Client: The target is the CheW protein from Leptonema illini: MNEIQTNLENSEDRQFLVFSAGQETFGIDLLHVREILEPRNMSAVPLTPQFVRGILNLRGEVIPVIDLSQRFWNRPPDSRRRPVIIIIEEQSESGPVALGLYVEGVNEVLTIHPSKIEAAPSFGASVRTDFIEGLAPTIEGHFLIILKLASVLDLNELSEWMVKETENASA

The starting minibinder is: PPTRKEVLEEFQEALEKGPDEAEEKAEEYLEEMEELYASGEISEEEFKEALGLYYYLKMMLTMTRFLLAARRNQ

The two are predicted to dock like this:
């Protein structure tokens, strides 16, 4: 018998796609991951902040792609690494909706019991704490930053940027 | 033809009411610009600029829908 029956505690475990950006290791709940793509041509979209890398058209679906290195640190990703695009999905009232995350590499899938997930620190984090759902230890001295997907987009920030571009258009 | 400022303001107002209303405004803008291009009232270059603005609106719409879905599913 090569498989062990899991108990109810194991059914509570969460699986995270682990990826790299900058000097950090991040996790996204695997249930939100639709697919992982090699980098490809994206259409540039005028009037967007630098953290919007462009849009993809996948099977007729227009998917915005967020550059996480630009989003978190206002820096381009390391050109020597092998970036990928992680397509994440949410279920909306009108059907599924997707977003692309441009990251500096995908590592593995980790299974983590929710009791091991700790709150973000009050200060000293390498990313703003509003981006952090939680932290989970992986190996001695290392942590997985569980990304808060709702915070990768900030409607107020995008609205303010759009107002600024509207003002630049007047004259 | 409507100015970029007018389009952005109308879209932003519609988006505050909901993404379906904002989508309607984005599609109306594209249809108007297609008609003006077909009639020769705007150049190919002007139409390409309008198409760029249209995709900006569609991108904003998609990001808004994603954010709303993410908050609802928490």
């Amino acid at each position: 018998m090569n498989e062990i029956q899991t108990n109810l505690e194991n059914s509570e475990d969460r699986q995270f796609l682990v990826f790299s950006a900058g000097q950090e290791t991040f996790g996204i709940d695997l249930l939100h991951v639709r697919e992982i793509l090699e980098p490809r041509n994206m259409s540039a979209v005028p009037l967007t902040p630098q953290f919007v890398r462009g849009i993809l058209n996948l099977r007729g679906e227009v998917i915005p792609v967020i550059d996480l290195s630009q989003r978190f640190w206002n820096r381009p990703p390391d050109s020597r690494r092998r970036p990928v695009i992680i397509i994440i999905e949410e279920q909306s009232e009108s059907g599924p909706v997707a977003l692309g995350l441009y990251v500096e590499g995908v590592n593995e899938v980790l299974t983590i019991h929710p009791s091991k997930i700790e709150a973000a620190p009050s200060f000293g984090a390498s990313v703003r704490t509003d981006f952090i759902e939680g932290l989970a230890p992986t190996i001695e001295g290392h942590f997985l930053i569980i990304l808060k997907l709702a915070s990768v987009l900030d409607l107020n920030e995008l609205s303010e940027w759009m107002v600024k571009e509207t003002e630049n258009a007047s004259a | 033809p409507p100015t970029r400022k007018e389009v952005l303001e109308e879209f932003q107002e519609a988006l505050e009411k909901g993404p379906d209303e904002a989508e309607e405004k984005a599609e109306e803008y594209l249809e108007e610009m297609e008609e003006l291009y077909a009639s020769g009232e705007i150049s190919e270059e002007e139409f390409k600029e309008a198409l760029g603005l249209y995709y900006y609106l569609k991108m904003m719409l998609t990001m808004t829908r994603f954010l709303l879905a993410a908050r609802r599913n928490q």

Consultant: All structures and binding effects here are model predictions, and experiments might show something different.

Client: What does Y55A do? The binder's Tyr55, in helix 3, rests against CheW's Ile55.

Consultant: It is predicted to boost binding, so this mutant becomes the parent. Ala55 only grazes the target's Val45 and Ile55, while the binder's Met60 and Met63 both reach CheW's Leu155. Removing the bulky ring may let the helix settle better.

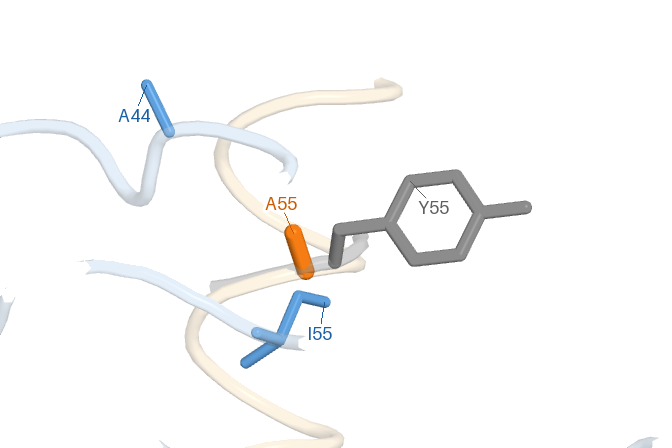
Y55A near CheW's Ala44 and Ile55, with the old side chain gray, the new one orange and target residues blue. Each close-up shows one of several predicted models, with close polar atoms joined by dashes; the text goes by what most predictions agree on, which may be fewer bonds.

Client: How about L8M/M59A? Leu8, in binder helix 1, touches CheW's Met162, and Met59, in helix 3, meets its Val45, Thr48, Ile55 and Pro64.

Consultant: Predicted affinity increases, and both replacements carry forward. Met8 lies against the target's Glu165 and Thr166, Ala59 just skims its former partners, and the binder's Gln12 gains a hydrogen bond to Thr166. Less bulk at 59 may ease the fit, but either replacement could be responsible.

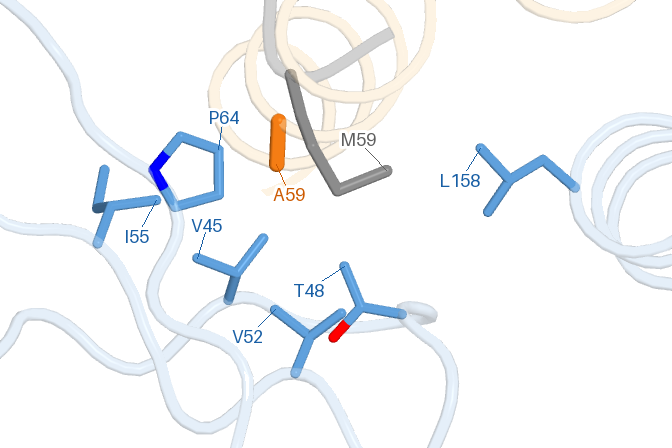
M59A with CheW's Val45, Thr48, Val52, Ile55, Pro64 and Leu158.

Client: And Q12M/M60F? The binder's Gln12 hydrogen-bonds to CheW's Thr166 and the Met162 backbone, while Met60 contacts its Leu158 and Met162.

Consultant: The modelled interaction gets much weaker, so the parent stays. Met12 trades those bonds for nonpolar contact with the target's Met162 and Val163, and Phe60 keeps the same neighbors. The binder's Arg72 also loses its salt bridge to CheW's Glu93. The lost bonds or a poorly fitting ring could explain it.

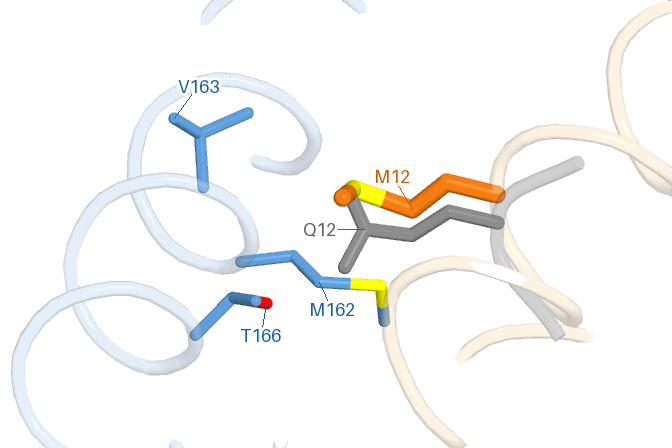
Q12M beside CheW's Met162, Val163 and Thr166.

Client: What happens with K5V/F66V? The binder's Lys5 touches CheW's Ser170, and Phe66 lies across its Ile88, Glu89, Glu90, Val97, Ala98 and Leu99.

Consultant: Predicted affinity decreases sharply, and the pair is dropped. No reliable bound arrangement emerges. Valine is probably too small to cover the largely hydrophobic strand surface under Phe66, though K5V may contribute.

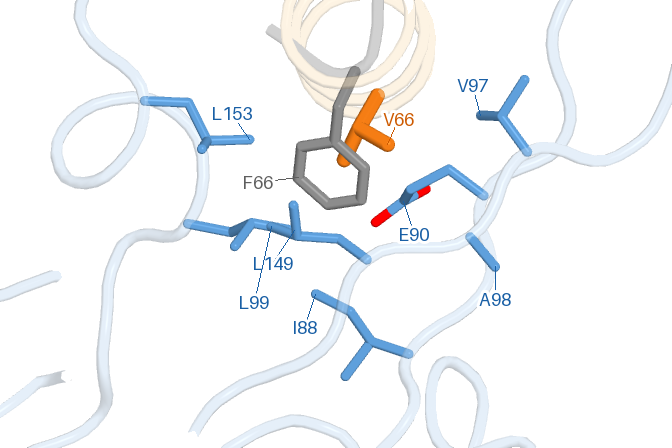
F66V among CheW's Ile88, Glu90, Val97, Ala98, Leu99, Leu149 and Leu153.

Client: What about L15I/L67W? The binder's Leu15 meets CheW's Met162, and Leu67 sits against its Leu153, Asp154 and Leu155.

Consultant: The modelled interaction is about the same, and the parent is retained. Ile15 still touches Met162. Trp67 keeps leucine's partners and adds hydrogen bonds to the target backbone at Ala150 and Leu153. There seems to be room for a large ring, but the extra bonds bring no evident gain.

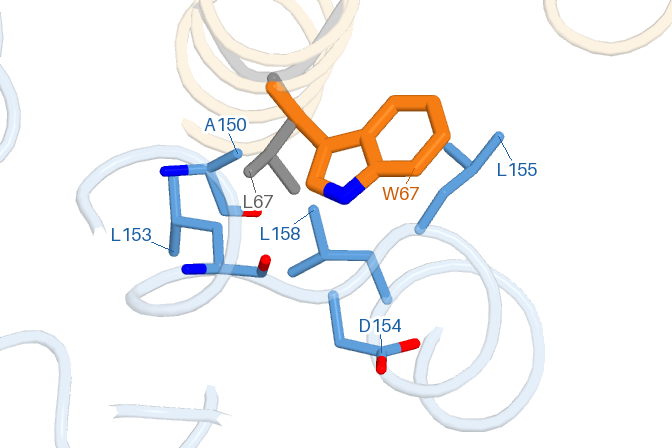
L67W with CheW's Ala150, Leu153, Asp154, Leu155 and Leu158.

Client: And Q12M/L67A? The binder's Gln12 still bonds to CheW's Met162 and Thr166, and Leu67 contacts its Leu153 through Leu155.

Consultant: This pair is predicted to boost binding and becomes the parent. Met12 lies against the target's Met162 and Val163, and Ala67 still touches Leu153 and Leu155. The binder's Met60 gains CheW's Pro49, and Phe66 gains Leu153. Methionine may suit that nonpolar helix face, or alanine may allow a closer approach. Since Q12M is tolerated here, M60F looks the likelier cause of the earlier loss.

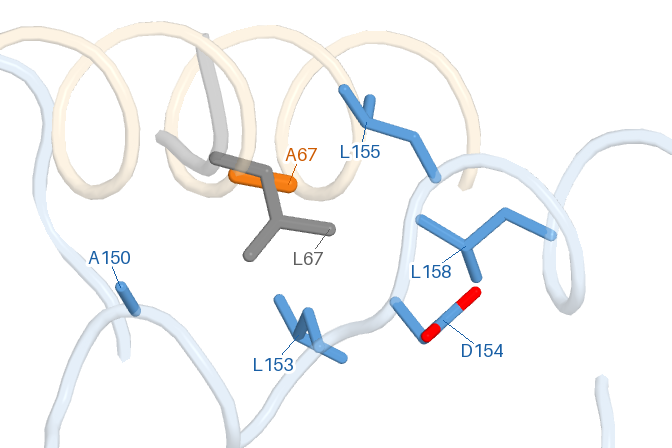
L67A alongside CheW's Ala150, Leu153, Asp154, Leu155 and Leu158.

Client: How does L68M/R72A fare? The binder's Leu68 touches CheW's Leu155, and Arg72 forms a salt bridge with its Glu93.

Consultant: Predicted affinity hardly moves, so neither is adopted. Met68 keeps the Leu155 contact, while Ala72 has no lasting partner. The salt bridge appears dispensable, perhaps because water competes for charges near the helix's end.

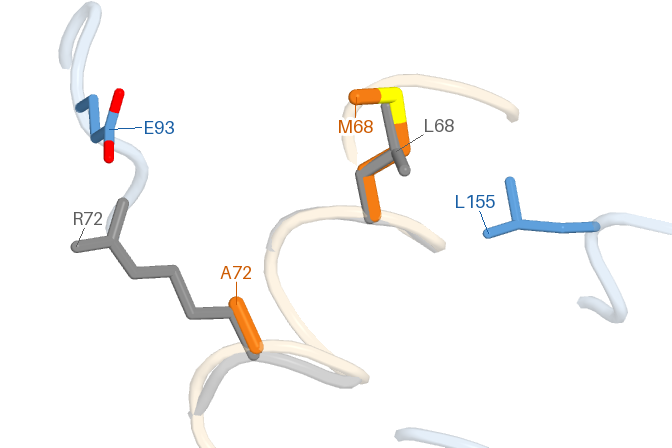
L68M/R72A near CheW's Glu93 and Leu155.

Client: What of E9D/Y56K? The binder's Glu9 contacts CheW's Thr166, and Tyr56 leans on its Leu47 and Thr48.

Consultant: They are predicted to diminish binding greatly and are discarded. Asp9 scarcely reaches Thr166. Lys56 touches the target's Val45, Leu47 and Trp161, hydrogen-bonds to the Leu47 backbone and forms a salt bridge with Glu165, while the binder's Met60 loses Pro49. Those polar links may not compensate for the missing aromatic ring, although E9D could share the blame.

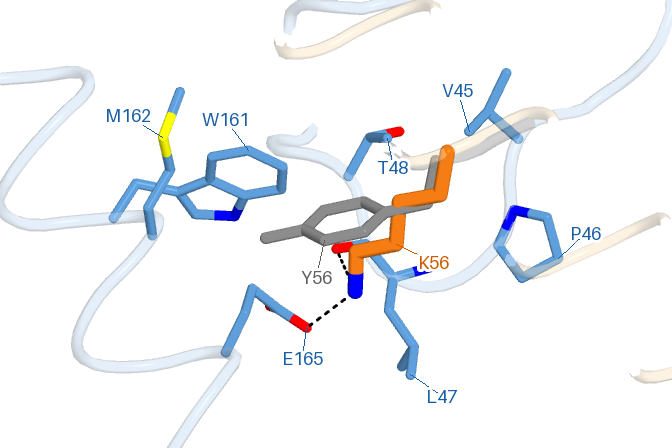
Y56K with CheW's Val45 through Thr48, Trp161, Met162 and Glu165.

Client: And M63E alone? The binder's Met63 nestles among CheW's Val52, Pro64, Leu153 and Leu158.

Consultant: The modelled interaction gets far weaker, and the parent stands. The mutant has no dependable placement on the target. Glutamate would put a charge in a hydrophobic pocket, probably giving up its water with nothing to pair with.

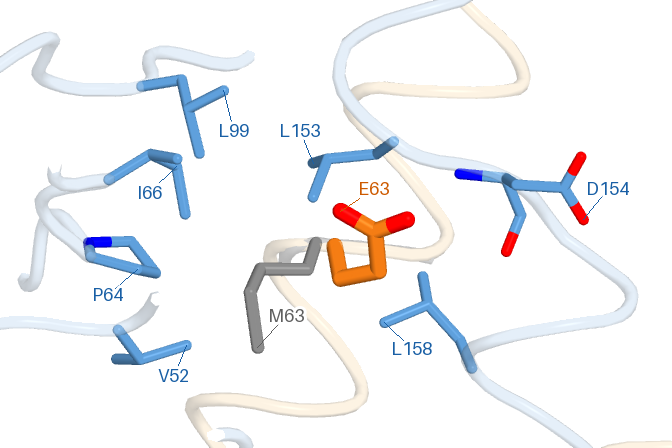
M63E laid onto the parent's pose, with CheW's Val52, Pro64, Ile66, Leu99, Leu153, Asp154 and Leu158.

Client: What does T62E/M63K do? The binder's Thr62 touches CheW's Pro64, next to the pocket holding Met63.

Consultant: Predicted affinity decreases steeply, so these are left out too. Again the binding arrangement is uncertain. The pocket plausibly resists either sign of charge, though Glu62 could be harmful in its own right.

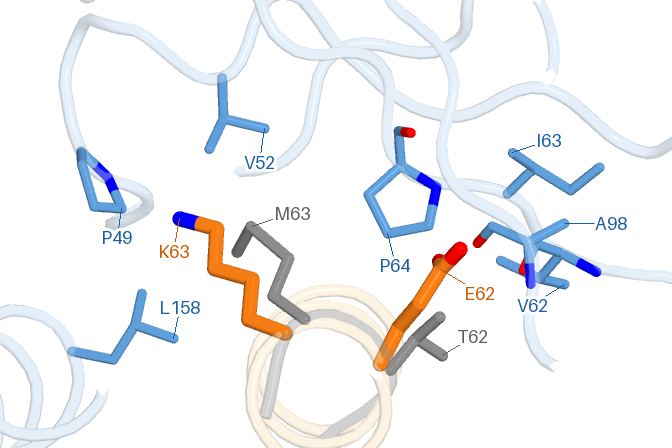
T62E/M63K overlaid on the parent's pose, near CheW's Pro49, Val52, Val62, Ile63, Pro64, Ala98 and Leu158.

Client: How about R71E? The binder's Arg71, late in helix 3, rests on CheW's Leu155.

Consultant: Binding is predicted to stay much the same, as does the parent. Glu71 only brushes the target's Ala150 and Leu155. Tolerance of a reversed charge suggests an exposed position that contributes little.

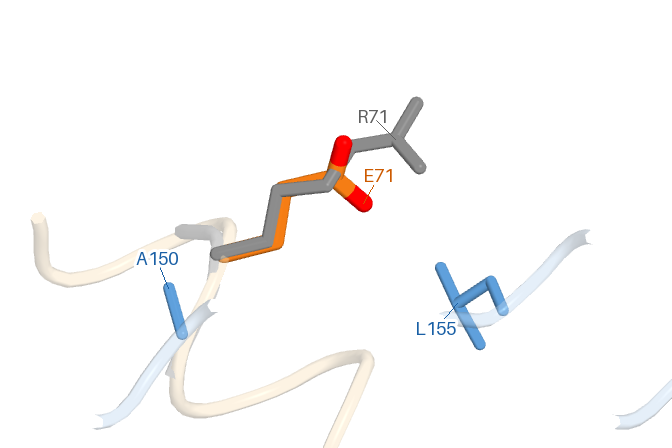
R71E beside CheW's Ala150 and Leu155.

Client: And Y56Q/R71L? The binder's Tyr56 contacts CheW's Leu47 and Thr48, and Arg71 its Leu155.

Consultant: This mutant is predicted to diminish binding substantially and is set aside. Leu71 keeps the Leu155 contact. Gln56 touches the target's Val45 and Leu47 and hydrogen-bonds to the latter's backbone, but the Thr48 contact disappears, as with lysine. Because 71 accepted glutamate, losing the tyrosine is the more probable cause.

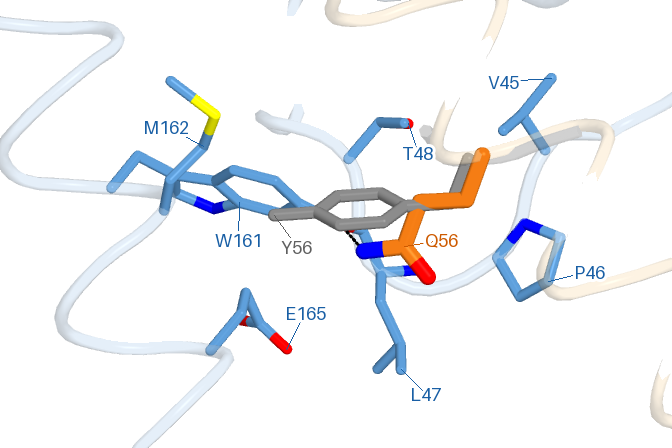
Y56Q with CheW's Val45 through Thr48, Trp161, Met162 and Glu165.

Client: What happens with M12A/A59M? The binder's Met12 lies against CheW's Met162 and Val163, while Ala59 skims its Val45, Thr48, Ile55 and Pro64.

Consultant: The modelled interaction gets weaker, so the parent is kept. Ala12 has no stable target contact. Met59 engages its old partners again, and the binder's Met60 loses CheW's Pro49. Lost hydrophobic contact at 12, crowding at 59, or both may be responsible.

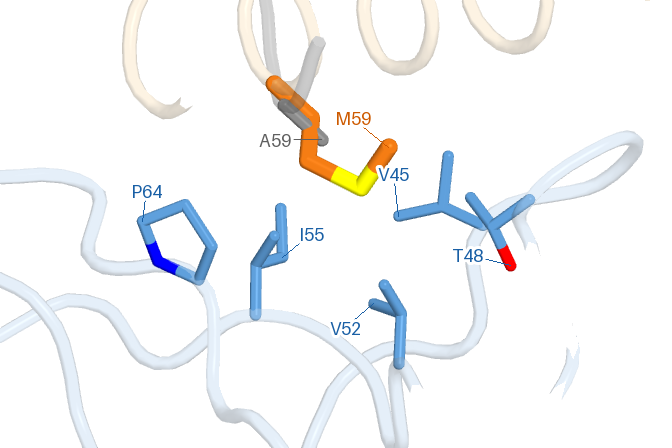
A59M among CheW's Val45, Thr48, Val52, Ile55 and Pro64.

Client: What about T62S? The binder's Thr62 sits against CheW's Pro64.

Consultant: Predicted affinity is essentially unchanged, and the replacement is not kept. Ser62 still touches Pro64, suggesting that threonine's methyl group adds little.

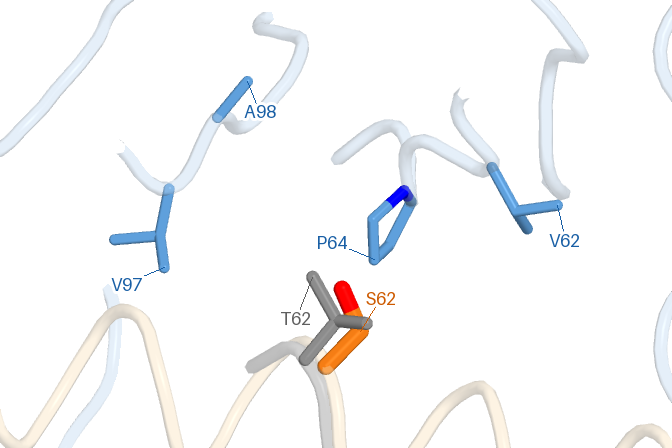
T62S near CheW's Val62, Pro64, Val97 and Ala98.

Client: And M63F/F66M? The binder's Met63 occupies the pocket by CheW's Val52, Pro64, Leu153 and Leu158, and Phe66 covers the surface around its Ile88, Val97 and Leu99.

Consultant: The modelled interaction gets much weaker, leaving the parent in place. Phe63 keeps methionine's partners and adds the target's Ile66 and Leu99, while Met66 covers much of the ring's former site and reaches Leu149. These contacts don't explain the loss. Shape may matter as well as hydrophobicity, with a flexible chain suiting 63 and a flat ring suiting 66.

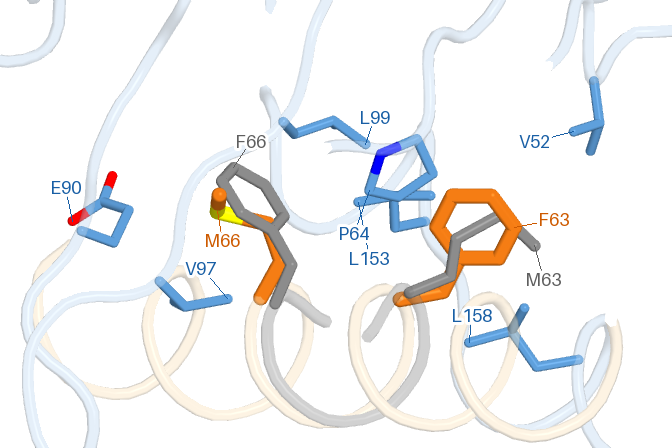
M63F/F66M with CheW's Val52, Pro64, Glu90, Val97, Leu99, Leu153 and Leu158.

Client: How does L51I/T62A fare? The binder's Leu51 has no persistent target contact, and Thr62 touches CheW's Pro64.

Consultant: Binding is predicted to hold roughly level, so the parent remains. Ile51 also stays clear of the target, and Ala62 still meets Pro64. The hydroxyl at 62 seems unnecessary too.

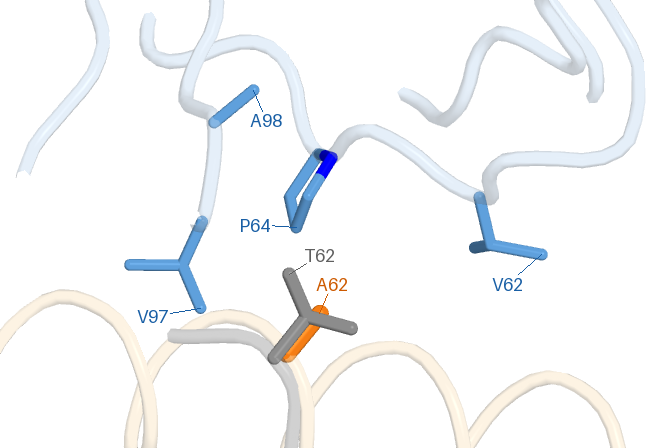
T62A beside CheW's Val62, Pro64, Val97 and Ala98.

Client: Which design is best overall?

Consultant: The one carrying L8M/Q12M/Y55A/M59A/L67A. Its predicted affinity is far above the starting design's, and its interface is modelled with confidence. Its sequence is: PPTRKEVMEEFMEALEKGPDEAEEKAEEYLEEMEELYASGEISEEEFKEALGLYAYLKAMLTMTRFALAARRNQ

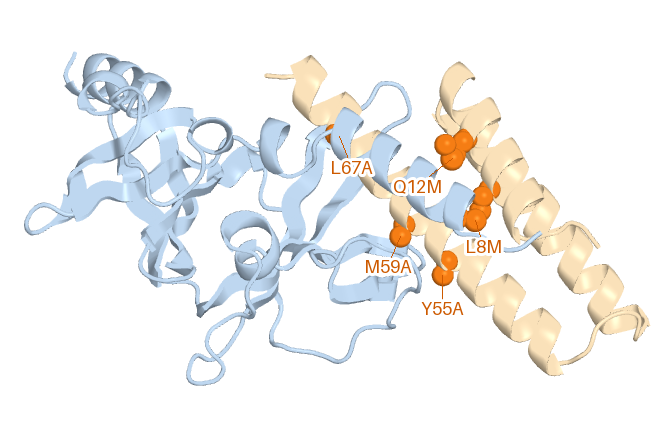
The final complex, with CheW pale blue, the binder pale orange and side chains that differ from the start as orange spheres.

Client: What does this target want from a binder?

Consultant: The predictions favor a hydrophobic face on binder helix 3. Met63 fills the pocket formed by CheW's Val52, Pro64, Leu153 and Leu158, Phe66 covers its Ile88, Val97 and Leu99, and Tyr56 lies on its Leu47 and Thr48. Flexible Met60 bridges the target's Pro49, Leu158 and Met162, while Met8 and Met12 of helix 1 rest along CheW's helix from Met162 to Thr166.

Around these, the predictions favor alanine at binder position 55 and, less certainly, at 59 and 67. Small residues suffice at 62, and 71 and 72 appear forgiving. Avoid charge at 63. On the evidence of paired replacements, also avoid lysine or glutamine at 56, phenylalanine at 60 or 63, and losing the ring at 66. Fit on the nonpolar patches appears to matter more than added hydrogen bonds or salt bridges.